User: The surface this nanobody covers takes in the target's N-terminal loop, parts of several helices and a nearby strand. The target is a PadR family transcriptional regulator from Halobacteria, possibly just one domain of it.

Target sequence: MATFTGFQRDQLMVIAGLDNPSGQALKEDLEKEYDSEINHGRLYPNLDTLVYSGFVEKGTIDRRTNSHQITEEGRSALTDHLEWEQQYF

Starting nanobody: QVQLQESGGGLVQAGGSLRLSCAASGSTFGINTMGWYRQAPGKQRELLASITSSGRIYYADSVKDRFTISRDNAKNTVYLQINSLKPEDTAVYYCNSIRILHGLRFEQYWGQGTQVTVSS

Computed backbone of the complex, before any changes:
């Protein structure tokens, strides 16, 4: 048994809150929160894991830029996790 | 416990095709995603394609027009049709599956891999 990482959860959260963001838009939002740079080697493999899991659907903004939309499955999983966390606040 | 068994690999000439299969057995309830990775010597493992139990499909850009993934949910089997093969497609191809648990928890399973060798 494993858990999606905190970084992957944060990616999913930001994707849920933004309107079909590009990878660059996702990166910029996370960098503001983290106050540190996030390189491509960290950002994209973790994002691909979310796509593989079925939590994020990859689309196209243009030929060089993909969009990322949280799926119904991803939103449900994130909601379940947040409800669990809420028990402690 | 889930066991994944790949089949369909082998030696093929450039321009040829192969169909890989991966059957899941054991405690297969709750498996959501099944998919394929490959790893060439000296390179990182690469996600190629995936398909969820609801039919949601993903392809990596590198293989988008040449590979086709499909799934038989009743048999817990995923297939990868690989066409127009090139020498650079030579790699070990791994089946992977994910069972999504509650919230953000999951279990992940890997097959042992099947070798695909493309000769010029």

How does the nanobody sit there?

Expert: Its framework and CDR residues surround target Y52, while CDR3 runs along target M1 to F4 and reaches the helix bearing A77, D80 and H81. Numbering is sequential along each chain, with no antibody scheme. All structures and effects here come from computation, not experiment. Each design is compared with the running best, initially the starting nanobody.

User: What does I100V+F106L do?

Expert: It is predicted to bind much more weakly, with no reliable pose. In CDR3, I100 originally rests against target F4 and F55, while F106 lies along target A2, T3 and F4, sharing a backbone hydrogen bond with A2. Both replacements are smaller, so they may leave gaps in this hydrophobic patch.

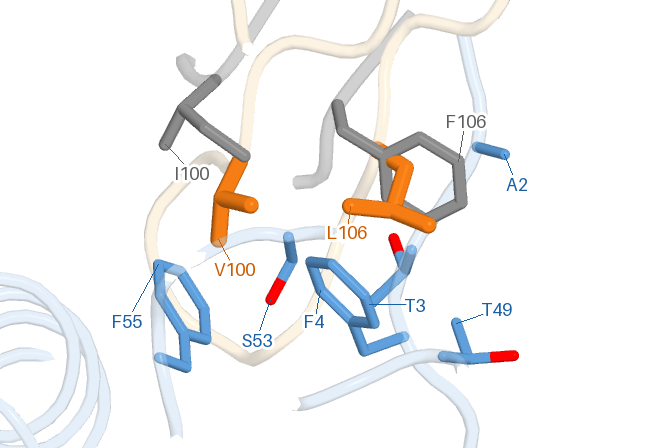
I100V+F106L laid onto the earlier pose near target A2, T3, F4 and F55, with old side chains gray, new ones orange and target residues blue. Throughout, dashed lines are the polar contacts of just the one model drawn; a bond that most other predictions lack is treated as absent in the text.

User: And I98K+R105S?

Expert: The modelled interaction gets far weaker, and the pose is uncertain. These CDR3 edits replace I98, which touches target Y52, and R105, which touches target T3. Putting a charge beside the aromatic ring could be costly, though the serine may also matter.

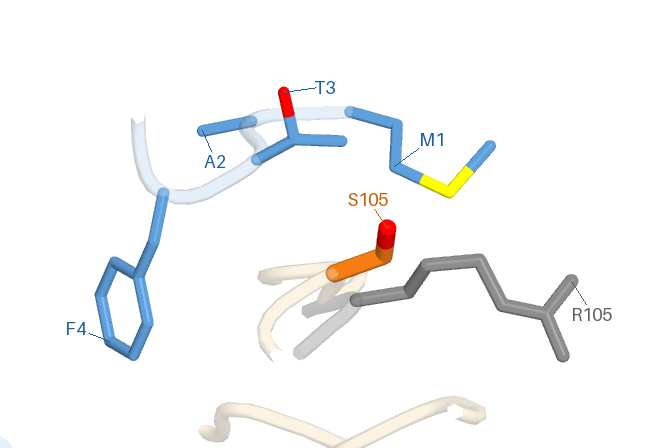
R105S beside target M1, A2, T3 and F4.

User: How about I100V+G103M?

Expert: This is computed to be highly unfavorable, without a dependable pose. Valine again shortens the side chain facing target F4 and F55. G103, in CDR3, only grazes target A77, D80 and H81, but glycine allows backbone turns that other residues resist, so methionine may disturb the loop.

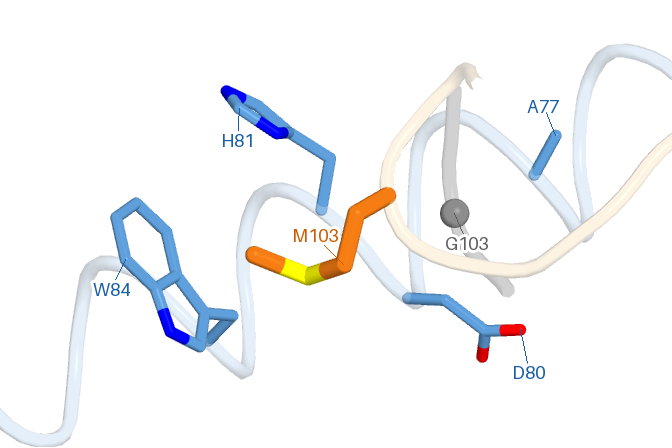
G103M near target A77, D80, H81 and W84.

User: What happens with G103S+L104M?

Expert: It underperforms badly in silico and yields no trustworthy pose. The original L104 nestles among target F4, R9, A77 and H81, and its backbone hydrogen-bonds to that of F4. Flexible methionine may fit less snugly than branched leucine, but the neighboring glycine is lost too.

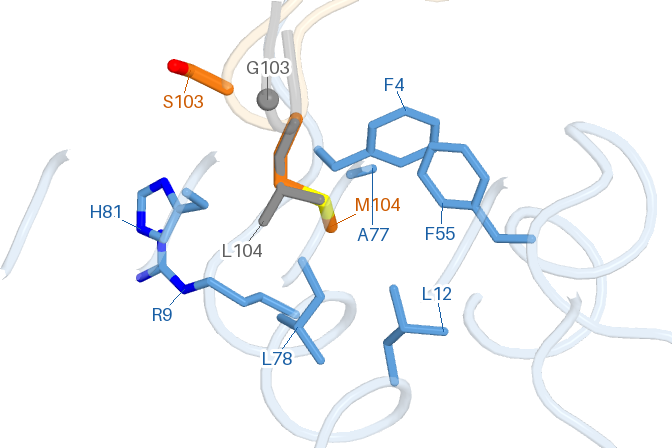
G103S+L104M among target F4, R9, A77 and H81.

User: What about T33F+L104Q?

Expert: Predicted binding is much weaker, and the placement is unresolved. T33 in CDR1 starts against target Y52, hydrogen-bonding to the backbone of target Y52 and S53. Phenylalanine adds bulk and has no hydroxyl, while glutamine brings a polar amide to leucine's largely hydrophobic site. Either could hurt.

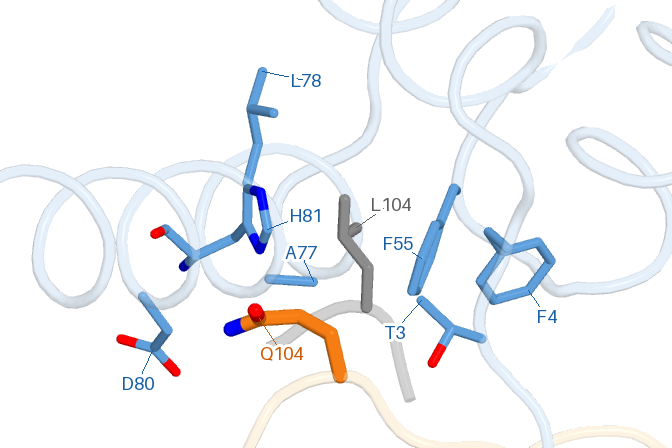
L104Q laid onto the earlier pose, near target F4, F55, A77 and H81.

User: How does L101D+G103I fare?

Expert: The pair is computed to be very unfavorable, with no convincing pose. L101 in CDR3 normally leans on target M1, a greasy partner that charged aspartate probably suits poorly. Isoleucine may also restrict the loop where glycine leaves it free.

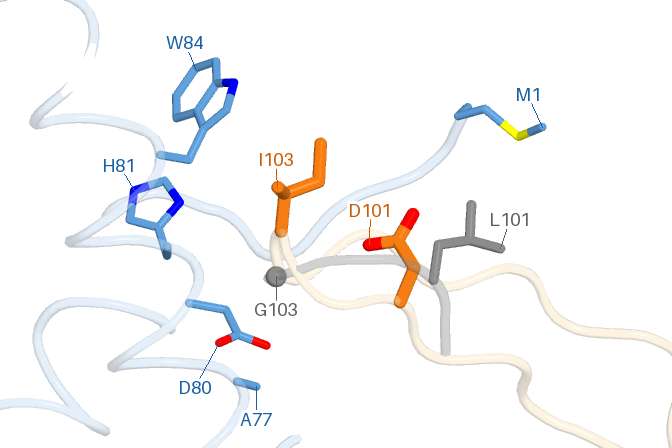
L101D+G103I near target M1, A77, D80 and H81.

User: And T52L+G103K?

Expert: The modelled interaction weakens sharply, leaving the pose in doubt. The binder's T52, in CDR2, only brushes target G54, so it has little contact to lose. Lysine at 103 could in principle pair with target D80, but nothing here shows such a benefit.

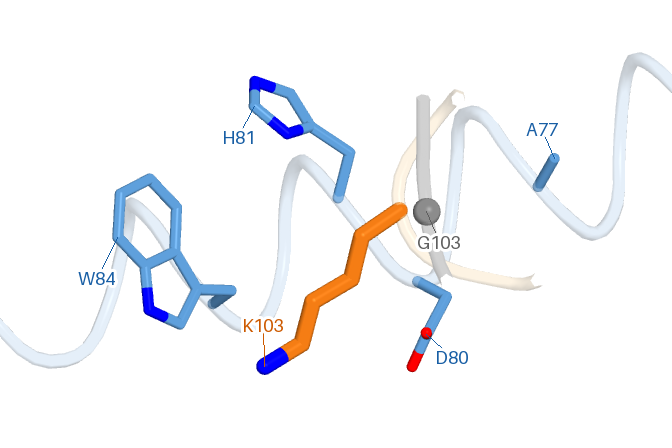
G103K near target A77, D80, H81 and W84.

User: What comes of R56Y+F106P?

Expert: It is predicted to bind far more weakly, and no pose is credible. R56 in CDR2 forms salt bridges with target E57 and E73 and touches target T71; neutral tyrosine cannot supply that charge. Proline removes the ring of F106 and its backbone NH, which may break the pairing with target A2.

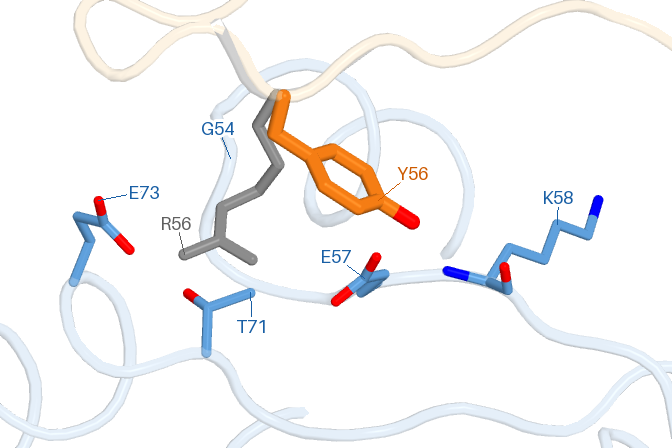
R56Y laid onto the earlier pose, near target E57, T71 and E73.

User: What does I100L+F106L give?

Expert: In silico it underperforms by a wide margin, again without a settled pose. Leucine keeps the size of I100 but changes its branching against target F4 and F55. Both designs containing F106L fare poorly, which suggests that target A2 to F4 prefers the aromatic ring, although that edit is never isolated.

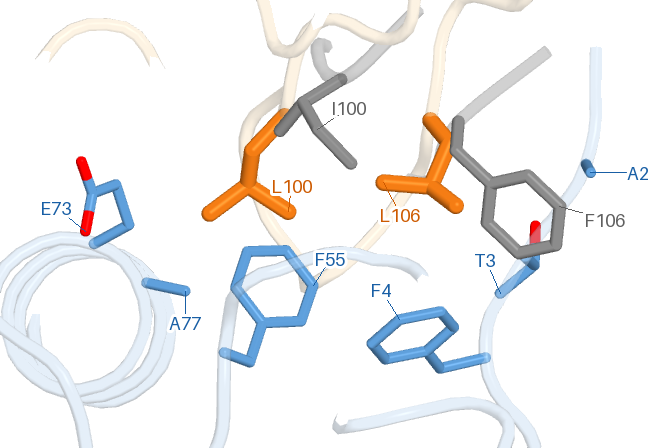
I100L+F106L near target A2, T3, F4 and F55.

User: How about Y58N+G103E?

Expert: The computed effect is strongly unfavorable, and the pose is unreliable. Asparagine removes the CDR2 ring resting on target V51, while glutamate puts a negative charge near target D80. Repulsion or loop strain is plausible, but this design cannot separate the edits.

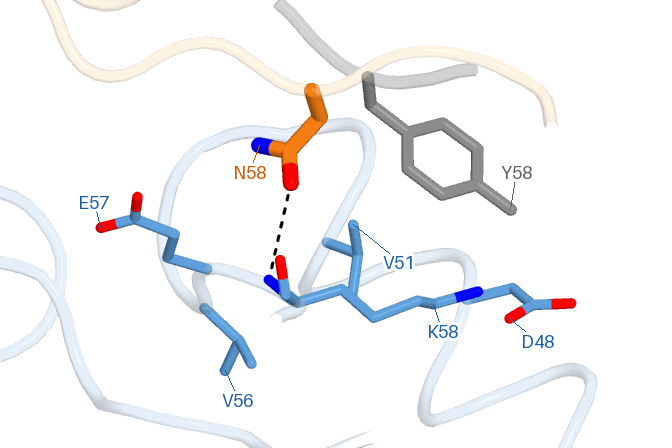
Y58N near target D48, V51 and K58.

User: And M34Y+Y58N?

Expert: This design is predicted to bind more tightly and becomes the running best, carrying both edits forward. N58 still touches target V51, and CDR1 position 34 only skims target Y52, before and after. Binder D61 gains a hydrogen bond to target N66, while binder N32 and T33 lose theirs to the target backbone. These contacts don't clearly explain the gain. Since Y58N is tolerated here, G103E looks the likelier problem in the previous design.

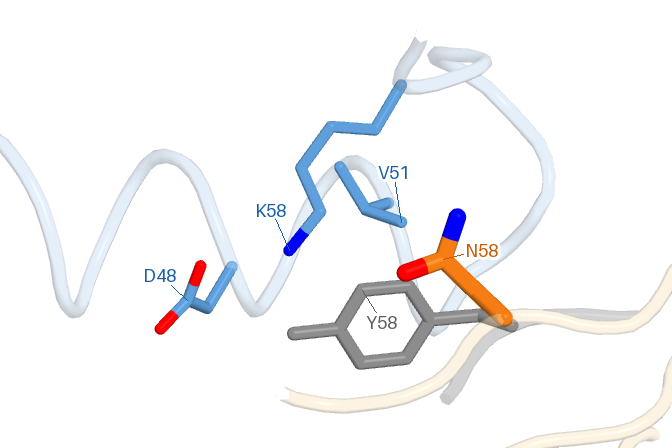
Y58N beside target D48, V51 and K58.

User: What does R56K+G103R do?

Expert: The modelled interaction gets weaker. K56 keeps the salt bridge to target E57 but loses arginine's contacts with target E73 and T71. R103 now lies against target D80, H81 and W84, and binder L104 reaches target F55, but binder H102 loses touch with D80. A large residue can therefore fit at 103, although its new contacts apparently don't offset the losses.

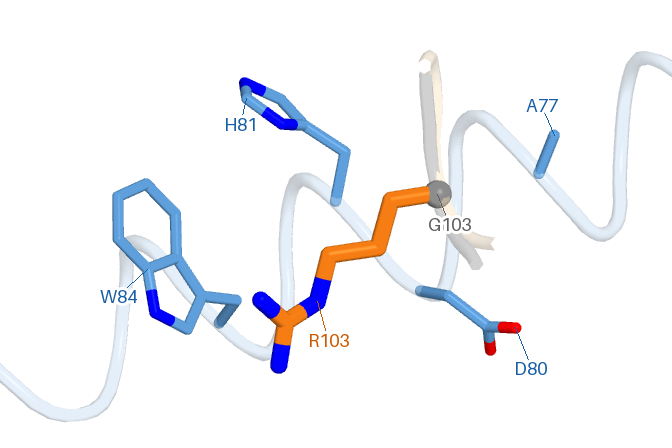
G103R near target A77, D80, H81 and W84.

User: What about R56K+I98V?

Expert: Binding is predicted to be far weaker, with no secure pose. Lysine lacks arginine's broad charged tip for the acidic target residues, and valine trims the side chain against target Y52. R56K keeps a pose in the previous design, so shortening I98 may contribute to the larger drop.

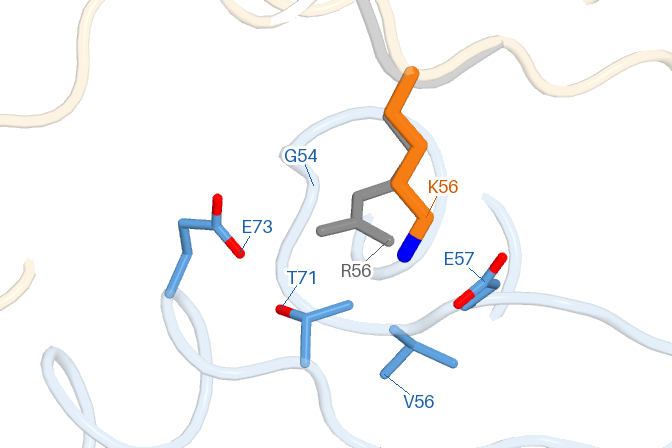
R56K laid onto the earlier pose, near target E57, T71 and E73.

User: How does I100F+G103R turn out?

Expert: It underperforms heavily in silico, and its placement is doubtful. Phenylalanine enlarges the side chain facing target F4 and F55, while arginine adds bulk toward target D80 and H81. Together they may overcrowd CDR3.

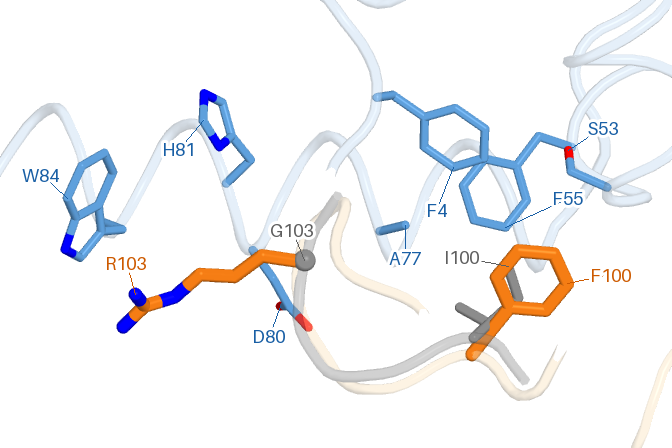
I100F+G103R near target F4, F55, D80, H81 and W84.

User: And I100F+R105G?

Expert: This is computed to be unfavorable. F100 keeps target F55 and reaches target E73, but loses isoleucine's contact with target F4. G105 gives up arginine's contact, with target M1 in the running best, and only grazes target A2 and T3. Binder T33 and L104 gain hydrogen bonds, yet the backbones of binder G35 and N96 lose theirs to target Y52. That loosened grip may explain the decline.

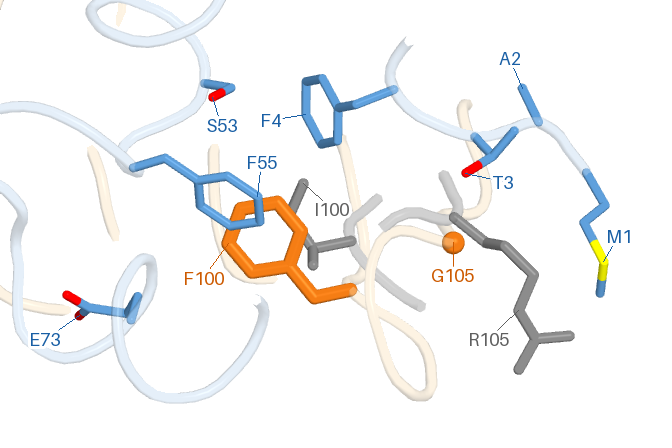
I100F+R105G near target M1, T3, F4, F55 and E73.

User: What happens with T33I+F106I?

Expert: The modelled interaction becomes much weaker, and no pose can be trusted. Isoleucine adds bulk at 33, next to target Y52, and replaces the flat ring lying along target A2 to F4. This fits a preference for phenylalanine at 106, though T33I may share responsibility.

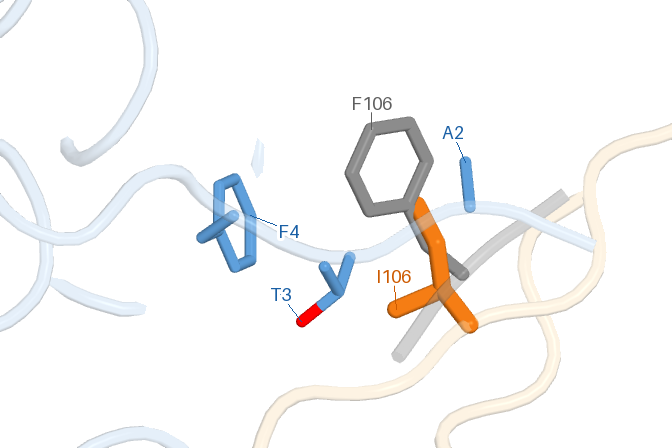
F106I beside target A2, T3 and F4.

User: How about T33P+S54T?

Expert: It is predicted to bind much more tightly, so both edits join the running best. Oddly, both positions touch the target less: P33 only brushes target Y52, and T54 in CDR2 loses serine's faint contact with target E73.

The gains lie elsewhere. Binder N58 now hydrogen-bonds to target D48 and K58, and binder R56 settles against target E57. Meanwhile R56 loses its salt bridge to target E73, binder D61 loses its bond to target N66, and binder N96 no longer presses against target Y52, though it keeps its hydrogen bonds. Proline may stiffen CDR1 and reseat the binder, but neither edit can be credited alone.

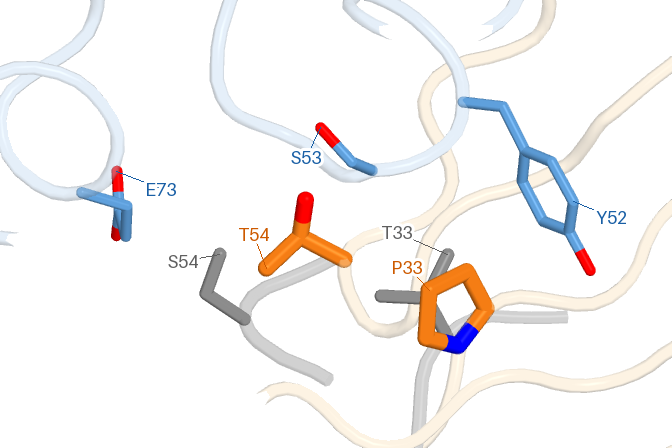
T33P+S54T near target Y52, S53 and E73.

User: What does S50Y+G103A do?

Expert: The design underperforms in silico. Y50 in CDR2 keeps serine's contact with target Y52, adds target V51 and hydrogen-bonds to target D48, while A103 meets target D80 and H81 more closely than glycine does. However, binder N58 loses its hold on target D48, V51 and K58. The tyrosine probably displaces it, trading away a better arrangement.

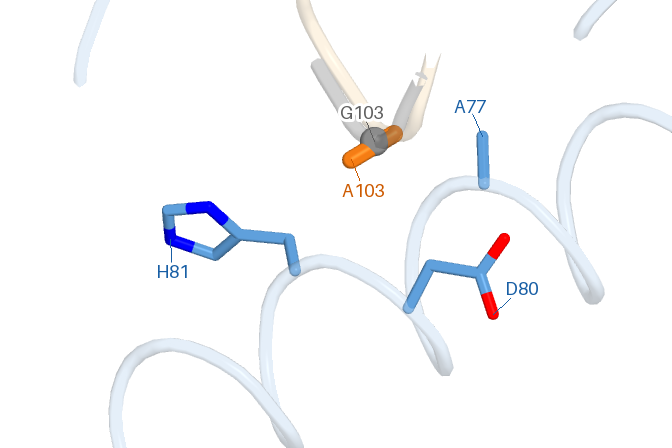
G103A near target A77, D80 and H81.

User: Which design is best overall, and what does this target want?

Expert: The best carries T33P+M34Y+S54T+Y58N. It has a confidently modelled interface and is predicted to bind much more tightly than the start.

Final nanobody: QVQLQESGGGLVQAGGSLRLSCAASGSTFGINPYGWYRQAPGKQRELLASITSTGRINYADSVKDRFTISRDNAKNTVYLQINSLKPEDTAVYYCNSIRILHGLRFEQYWGQGTQVTVSS

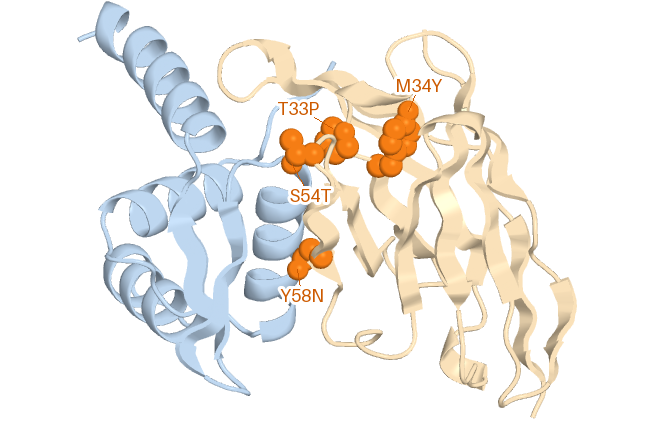
The whole final complex, with the target pale blue, the binder pale orange and side chains that differ from the start as orange spheres.

The predictions favor enclosing target Y52 with the binder's Y37, L47, small S50 and hydrophobic I98, with hydrogen bonds from G35 and N96. Nearby, they favor arginine at binder position 56 for target E57, and asparagine at 58, whose amide can both donate and accept hydrogen bonds, for target D48 and K58. P33, Y34 and T54 belong to the favored combination but contribute little direct contact.

Along the target's N-terminal loop, they favor the original CDR3: hydrophobic I100, L101 and L104, aromatic F106, and backbone pairing from L104 and F106 to target F4 and A2. H102 covers target D80, and R105 joins L101 at target M1.

Because all edits come in pairs, single-position lessons remain inferences. Still, every design that alters CDR3 underperforms in silico, so the predictions argue against replacing G103, reshaping that loop's hydrophobic side chains or making them polar. They also discourage losing R56 or crowding N58 with a large residue at 50.